Fitting a nanobody to a DUF6455 protein

How can one binder accommodate both greasy and charged groups on a small patch of protein? The target, a DUF6455 domain-containing protein from Rhodobacterales, presents a tryptophan and leucines among glutamates. Covering hydrocarbon is generally favorable, but taking water from a charge is costly unless a polar partner replaces it.

Target sequence: MIGYVEAPRAWSLTRGMARVAGVNLPDAVLEGWLTRAELAEMVDRCQTCTASDACTGWLSHSGRSTVLPAFCRNKTEIEALAS

Starting nanobody: QVQLQESGGGSVQAGGSLKLSCAASGRTSRIYLWGWFRQAPGQDREFVATIRLLGRTNYADSVKGRFTISRDNAKNTGYLQMNSLKPEDTAVYYCAASEGHHDYYDDEFDYWGQGTQVTVSS

Predicted complex (target, then binder):
């Protein structure tokens, strides 16, 4: 069970940024490329992130991109999962 | 199906540096976990370092601050930079790799290299 009910906005932003890079985070966990603990850390970074307005603005204008914005604290992780 | 080949081993004076490489060949599977281990004569194989796909590292206490594990995902290659080498670092160094699988096996390595000798003279 993925327990991100406690942080639905952070989870939504984390998933949205991943999907822009073509990454399905639940599938990555199920396939063994991402542990549940690693996913929780990614969501926690979004929950404590101070750039959420920039993030939502960027997501509203983005289609698909292999290069994520520098402000994203999960950029390195998501791009590694996309590669 | 994946084969690992170490390179970069050799002899060096104490205080010196070496960089080991481990190239994965065969199937084009992505590597989740790279690891380095070492074995000195008459001793058990010892953990040195690991690096996960997302970049999280773990080091044995004996090498922290001196060794740096890294990876190049595009080249399917793992690296171990060894600085400030000491005679007690003398061992055969083995690279290891694991593909993605369930959490209870994420510490297990699927593939092992043949090993490369590192000798540090005092």
């Amino acid at each position: 069970m993925i327990g991100y009910v406690e942080a639905p906005r952070a989870w939504s932003l984390t998933r949205g940024m991943a999907r822009v890079a073509g990454v399905n985070l639940p599938d990555a966990v199920l396939e063994g490329w991402l542990t549940r603990a690693e996913l929780a850390e990614m969501v926690d970074r979004c929950q404590t992130c101070t750039a959420s307005d920039a993030c939502t603005g960027w997501l509203s204008h983005s289609g698909r991109s292999t290069v994520l914005p520098a402000f994203c604290r999960n950029k390195t992780e998501i791009e590694a999962l996309a590669s | 199906q994946v084969q690992l080949q170490e390179s970069g081993g050799g002899s060096v004076q104490a205080g010196g540096s070496l960089k080991l490489s481990c190239a994965a060949s065969g199937r084009t599977s992505r590597i989740y976990l790279w690891g380095w281990f070492r074995q000195a004569p008459g001793q058990d194989r010892e953990f040195v370092a690991t690096i996960r796909l997302l970049g999280r590292t773990n080091y044995a206490d004996s090498v922290k601050g001196r060794f740096t594990i890294s990876r190049d995902n595009a080249k399917n290659t793992g690296y171990l930079q060894m600085n400030s080498l000491k005679p007690e670092d003398t061992a055969v160094y083995y690279c290891a790799a694991s593909e993605g699988h369930h959490d209870y096996y994420d510490d297990e390595f699927d593939y092992w290299g043949q090993g490369t000798q590192v000798t540090v003279s005092s």

Every structure and binding outcome here comes from computation rather than experiment. Numbering runs sequentially along each chain, without an antibody scheme. Each step edits the binding loops (CDRs) of the parent, the best nanobody so far.

Step 1. Binder Tyr32 in CDR1 rests against target Trp33, Leu54 in CDR2 nestles among target Leu34, Glu38, Glu77 and Leu81, and Asp103 in CDR3 has no steady contact. Is the Tyr32Arg, Leu54Glu, Asp103Tyr variant a weaker or stronger partner?

Prediction: Weaker, it appears, and it cannot be placed reliably. Putting a glutamate among the target's leucines and acids may be costly.

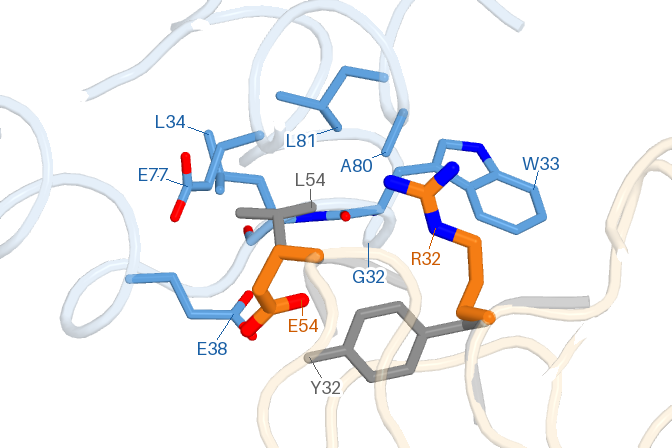
Leu54Glu and Tyr32Arg overlaid on the parent's pose, with old side chains gray, new ones orange and target residues, including Trp33 and Glu38, blue. Throughout, dashed lines are the polar contacts of just the one model drawn; only those that persist from model to model count as bonds in the text.

Step 2. Binder Arg30 in CDR1 lies against target Trp33 and hydrogen-bonds to the backbone of Leu81 and Ser83, while binder Arg56 in CDR2 forms a salt bridge with target Glu41. With Arg30Thr, Tyr32Val, Leu54Tyr and Arg56Lys, does the variant bind more tightly than the parent?

Prediction: No, less tightly. Its contacts are uncertain, but the shorter threonine and valine may cover the tryptophan poorly.

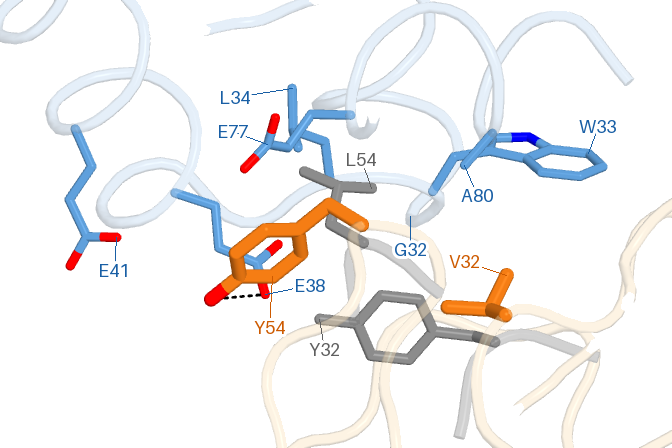
Leu54Tyr and Tyr32Val near target Trp33, Leu34 and Glu38.

Step 3. In CDR2, binder Arg52 pairs with target Glu38, as Arg56 does with Glu41. For binding, is Arg52His with Leu54Met and Arg56Gly an upgrade or a downgrade?

Prediction: A downgrade, with no dependable pose. Removing both arginines plausibly leaves two target acids unpaired.

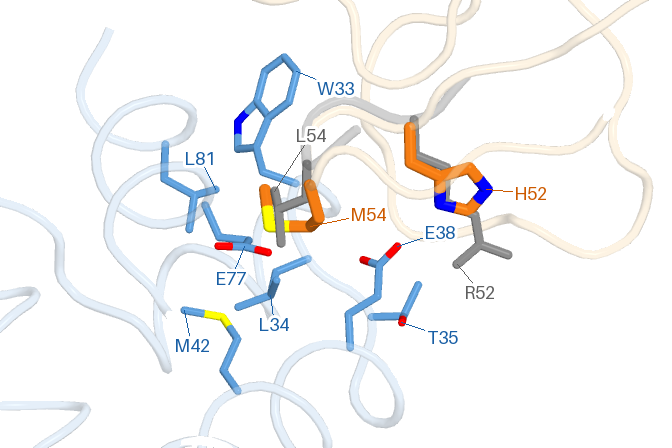
Leu54Met and Arg52His near target Leu34, Glu38 and Leu81.

Step 4. Binder Glu99 in CDR3 only grazes target Trp33. Does Glu99Arg, together with Tyr32Arg, Arg52Asp and Leu54Pro, help or hurt?

Prediction: It hurts, so the starting design remains the parent. The geometry is unresolved, though binder Asp52 could repel target Glu38.

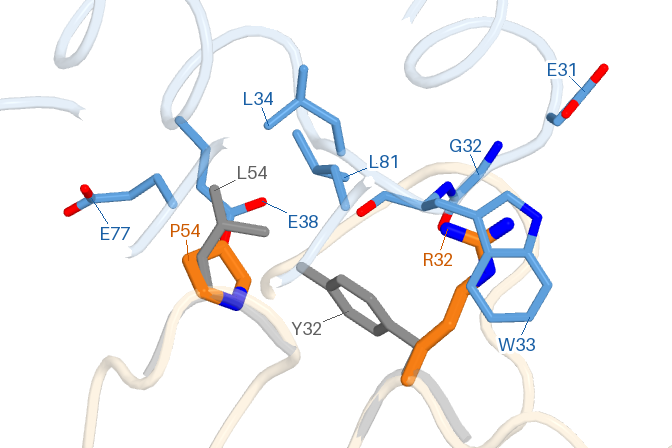
Tyr32Arg and Leu54Pro overlaid on the parent's pose near target Trp33 and Glu38.

Step 5. Binder Gly100 in CDR3 just brushes target Glu31, Gly32 and Trp33. Is the Gly100Arg variant a weaker or stronger partner?

Prediction: Stronger, it appears, and it becomes the parent. Arg100 hydrogen-bonds to the backbone of target Glu31 and lies against Gly32 and Trp33. Its binder neighbor His101 gains a backbone-to-backbone hydrogen bond with target Gly32 and packing against Gly32 and Thr35. Replacing flexible glycine probably both adds contact surface and steadies CDR3 along this target loop.

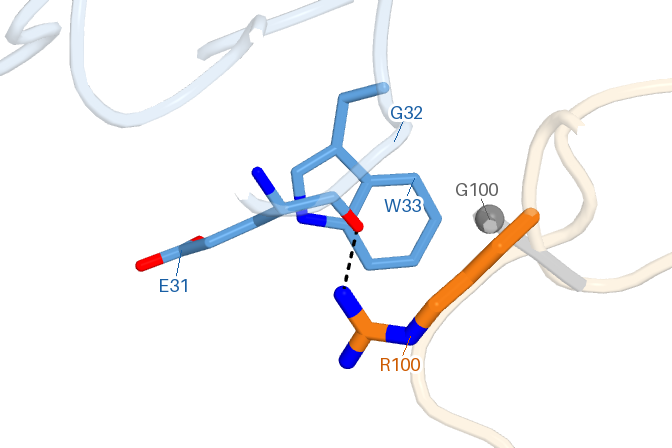
Gly100Arg beside target Glu31, Gly32 and Trp33.

Step 6. Binder Ser29 skims target Trp33, while Arg30, Tyr32 and Arg100 press against it. Tyr32 now also hydrogen-bonds to target Glu38. Do Ser29Phe, Arg30Tyr, Tyr32Asn and Arg100Thr make the nanobody bind more tightly?

Prediction: No, far less tightly. No trustworthy pose emerges, perhaps because so much changes around the tryptophan at once.

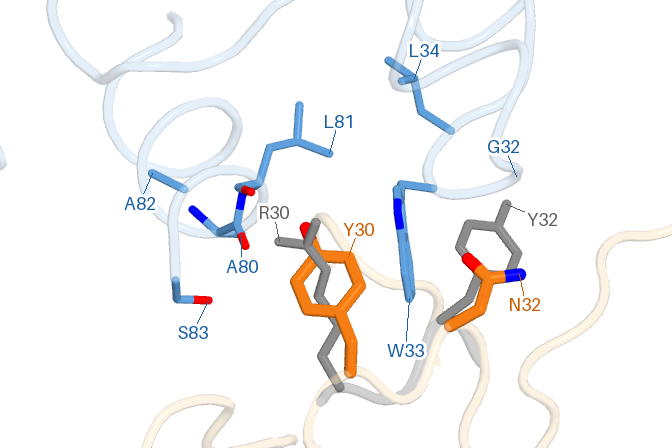
Arg30Tyr and Tyr32Asn overlaid on the parent's pose near target Trp33 and Leu81.

Step 7. Binder Arg30 spans target Trp33 and the backbone at the target's C-terminal end. Is Arg30Ile alone an upgrade or a downgrade?

Prediction: A large downgrade, and placement becomes uncertain. Isoleucine offers hydrocarbon but lacks arginine's reach, charge and side-chain hydrogen-bond donors, suggesting that greasiness is not enough here.

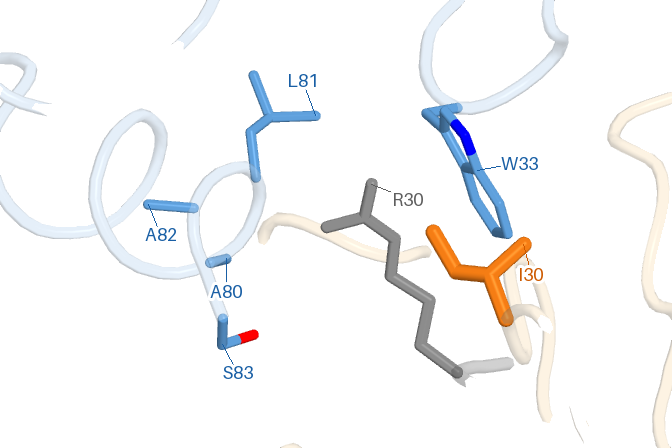
Arg30Ile overlaid on the parent's pose near target Trp33, Leu81 and Ser83.

Step 8. Binder Arg30 and Tyr32 touch target Trp33, and binder Leu54 meets the target's leucines. Does combining Arg30Leu, Tyr32Val and Leu54Phe help or hurt?

Prediction: It hurts. Lost hydrogen bonds may contribute, but without a reliable pose, contacts cannot explain why the setback is smaller than with Arg30Ile alone.

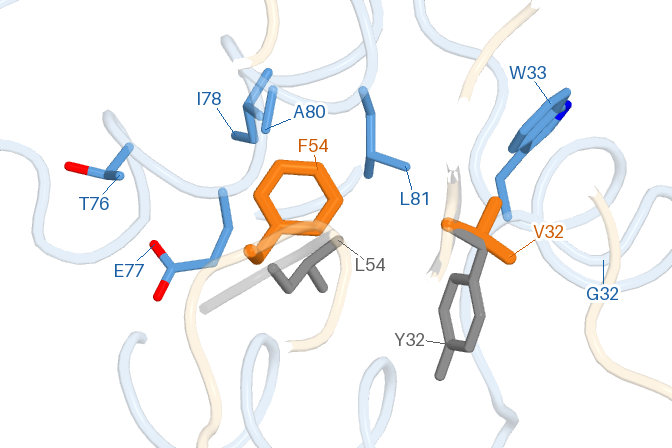
Leu54Phe and Tyr32Val overlaid on the parent's pose near target Trp33, Glu77 and Leu81.

Step 9. Binder Thr28 and Ile31 in CDR1 and Asp103 in CDR3 lack steady contacts, whereas Arg30 holds the target's tryptophan and terminal backbone. Is the Thr28Ile, Arg30Lys, Ile31Phe, Asp103Glu variant a weaker or stronger partner?

Prediction: Stronger, it appears, and all four edits carry forward. Lys30 keeps arginine's contacts, Phe31 grazes target Trp33, and Ile28 finds no steady partner. Glu103 forms a salt bridge with target Arg36, plausibly because glutamate reaches one carbon farther than aspartate, although no single edit can be credited.

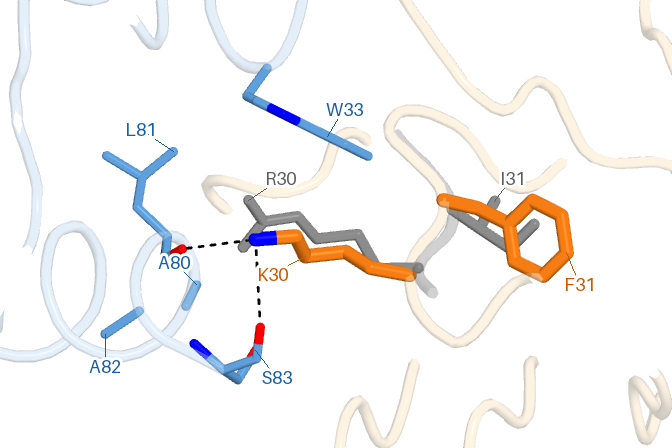
Arg30Lys and Ile31Phe near target Trp33, Leu81 and Ser83.

Step 10. Binder Phe31 lightly touches target Trp33, while binder Tyr32 and Arg52 both make polar contacts with target Glu38. Does the Phe31Tyr, Tyr32Phe, Arg52Lys variant bind more tightly than the parent?

Prediction: No, far less tightly, with no clear placement. Phenylalanine lacks tyrosine's hydroxyl and lysine lacks arginine's forked tip, so even these conservative edits may disrupt pairing with that glutamate.

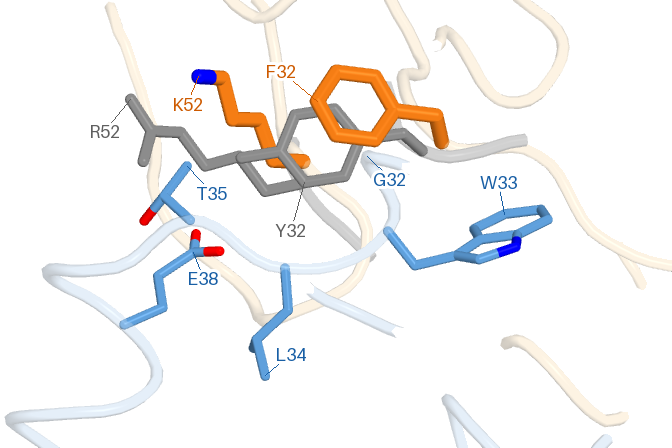
Tyr32Phe and Arg52Lys near target Trp33 and Glu38.

Step 11. Binder Leu53 in CDR2 sits against target Trp33, Ala80 and Leu81, and binder Arg100 bonds to the backbone of target Glu31. Is Phe31Gln with Leu53Phe and Arg100Ser an upgrade or a downgrade?

Prediction: A steep downgrade. The new contacts are unknown, but serine is probably too short to stand in for Arg100.

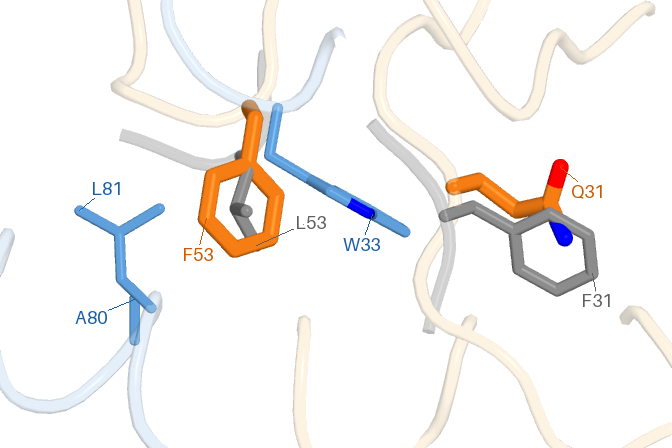
Leu53Phe and Phe31Gln near target Trp33, Ala80 and Leu81.

Step 12. Binder Tyr32 and Arg52 engage target Glu38, and binder Arg100 engages target Glu31 and Trp33. Do Tyr32Asp, Arg52Lys and Arg100Met help or hurt?

Prediction: They hurt badly, leaving the pose in doubt. Aspartate may repel target Glu38, and methionine cannot donate hydrogen bonds as arginine's side chain can.

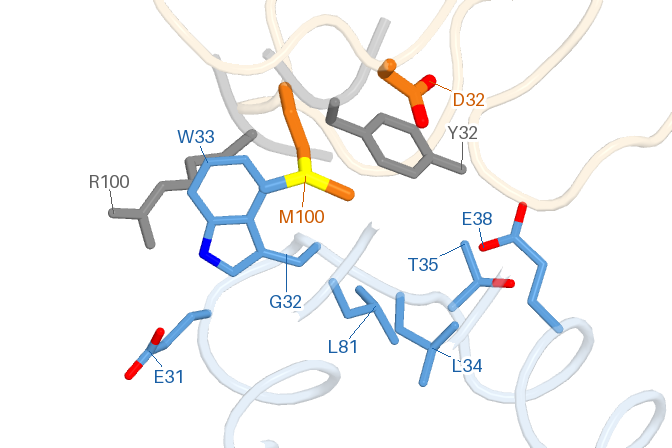
Arg100Met and Tyr32Asp near target Glu31, Trp33 and Glu38.

Step 13. Binder Ser29 in CDR1 and Ser98 in CDR3 have no steady contacts in this parent, while His101 lies along target Gly32 and Thr35. Is the Ser29Asp, Ser98Gln, His101Tyr variant a weaker or stronger partner?

Prediction: Stronger, it appears, making this the new parent. Tyr101 keeps the same packing partners and backbone hydrogen bond, and Asp29 and Gln98 make no lasting contact with the target. The contacts do not explain the gain.

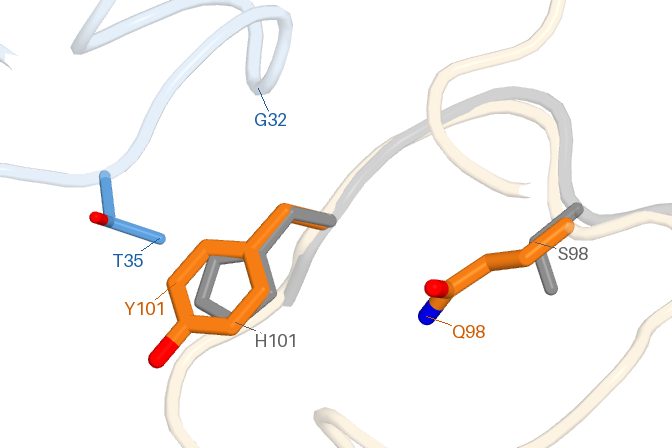
His101Tyr and Ser98Gln shown with target Gly32 and Thr35.

Step 14. Binder Lys30 and Tyr32 lean on target Trp33, which Phe31 and Glu99 only brush. With Lys30Leu, Phe31Tyr, Tyr32Arg and Glu99Tyr, does the variant bind more tightly?

Prediction: No, much less tightly, and its position is unclear. One possible cost is that leucine cannot reproduce lysine's hydrogen bond to the backbone of target Leu81.

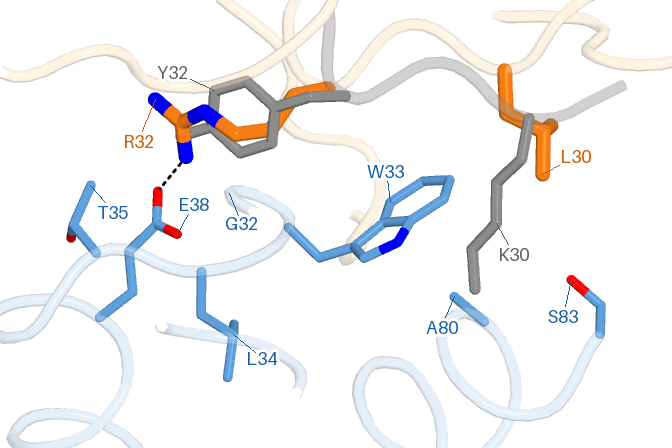
Tyr32Arg and Lys30Leu near target Trp33, Glu38 and Ser83.

Step 15. Binder Tyr32 contacts target Trp33 and Glu38, Leu54 covers target Leu34 and Leu81, and Tyr101 meets target Gly32 and Thr35. Is Tyr32Asn with Leu54Gly and Tyr101Gln an upgrade or a downgrade?

Prediction: A large downgrade, without a convincing pose. Removing two rings and a leucine side chain likely strips away much of the packing.

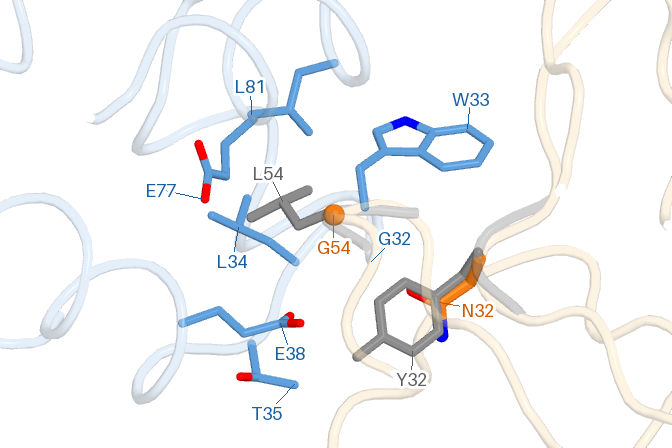
Leu54Gly and Tyr32Asn overlaid on the parent's pose near target Trp33, Leu34 and Glu38.

Step 16. Binder Arg52 and Glu103 form salt bridges with target Glu38 and Arg36, respectively, and binder Lys30 and Leu54 both reach target Leu81. Do Lys30Arg, Arg52Tyr, Leu54Pro and Glu103Tyr help or hurt?

Prediction: They hurt greatly. Arg30 preserves lysine's contacts, but Tyr52 scarcely reaches target Glu38, Tyr103 has no steady partner, and Pro54 loses target Leu81. The bridge from binder Arg56 to target Glu41 also disappears, so lost charge pairing is a likely cause.

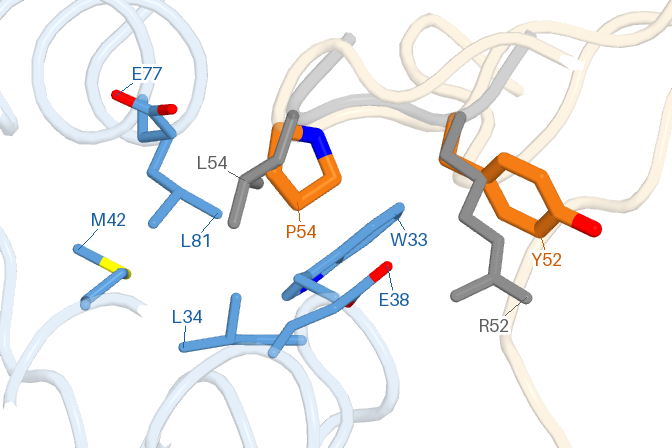
Leu54Pro and Arg52Tyr near target Leu34, Glu38 and Leu81.

Step 17. Binder Tyr32 bonds to target Glu38, Leu53 rests on target Trp33 and Ala80, and Arg56 pairs with target Glu41. Is the Tyr32Ala, Leu53Phe, Arg56Tyr variant a weaker or stronger partner?

Prediction: Far weaker, it appears. Ala32 keeps only target Trp33, and binder Lys30 loses its bond to the target backbone. Phe53 adds target Leu81, Tyr101 adds target Trp33, and Tyr56 trades the salt bridge for packing against target Glu38 and hydrogen bonds to Arg45 and Glu77. The new contacts seem not to repay those lost.

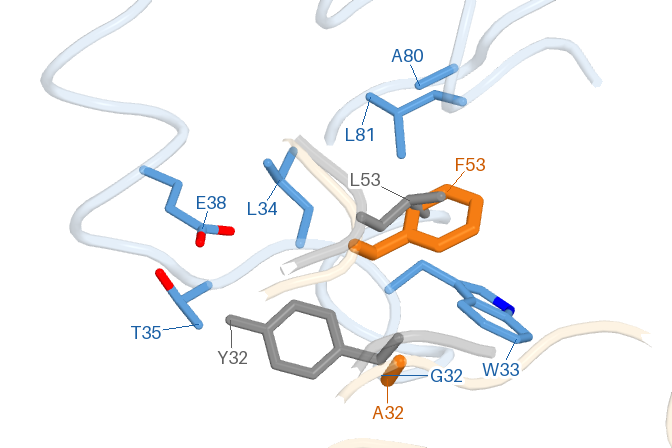
Leu53Phe and Tyr32Ala near target Trp33, Glu38 and Leu81.

Step 18. Binder Phe31 skims target Trp33, while Leu53 and Leu54 together cover target Trp33, Leu34, Ala80 and Leu81. Does the Phe31Trp, Leu53Ile, Leu54Trp variant bind more tightly than the parent?

Prediction: No, far less tightly. The fit cannot be modelled with confidence, but added bulk and altered branching may suit this patch poorly.

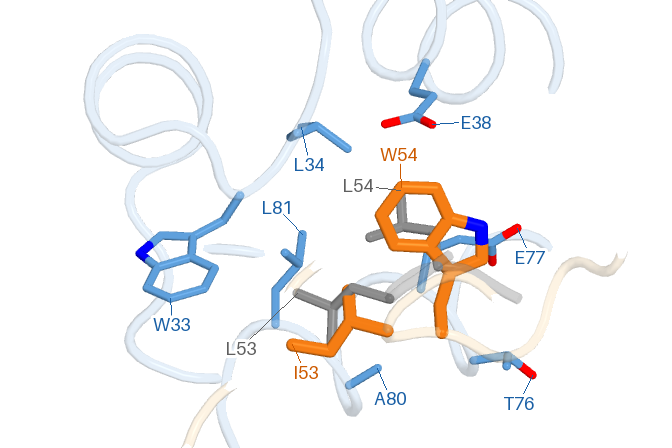
Leu54Trp and Leu53Ile near target Trp33, Leu34 and Leu81.

The best design overall comes from step 13 and carries Thr28Ile, Ser29Asp, Arg30Lys, Ile31Phe, Ser98Gln, Gly100Arg, His101Tyr and Asp103Glu. It is predicted to bind far better than the start, and its interface is modelled with moderate confidence.

Final nanobody: QVQLQESGGGSVQAGGSLKLSCAASGRIDKFYLWGWFRQAPGQDREFVATIRLLGRTNYADSVKGRFTISRDNAKNTGYLQMNSLKPEDTAVYYCAAQERYHEYYDDEFDYWGQGTQVTVSS

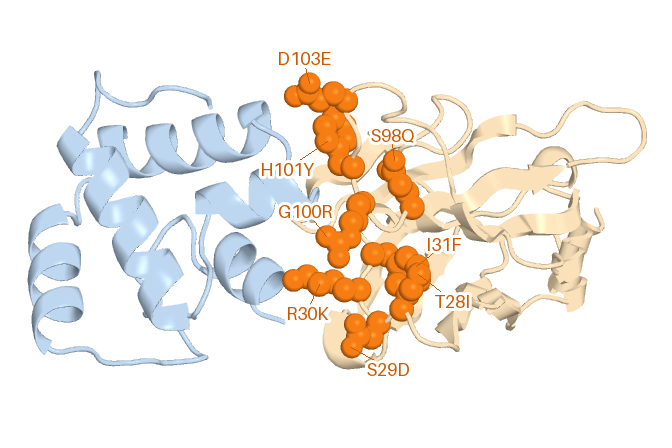
The final complex, with the target pale blue, the binder pale orange and side chains that differ from the start as orange spheres.

The predictions favor a binder that surrounds target Trp33 while satisfying nearby polar groups. The clearest evidence, from single edits, supports long, positive hydrogen-bond donors that reach the target's backbone from binder positions 30 and 100. Arginine serves at both, and lysine also appears to fit at 30.

Grouped edits suggest the rest. The favored designs keep binder Tyr32 against target Trp33 and Glu38, leucines at 53 and 54 on the hydrophobic patch, and arginines at 52 and 56 opposite target Glu38 and Glu41. Tyrosine or histidine at binder 101 follows the target loop, and glutamate at 103 reaches target Arg36. The predictions argue against purely greasy side chains at 30, replacing Tyr32 or Leu54, placing acids opposite the target's glutamates, and trading salt bridges for aromatic rings.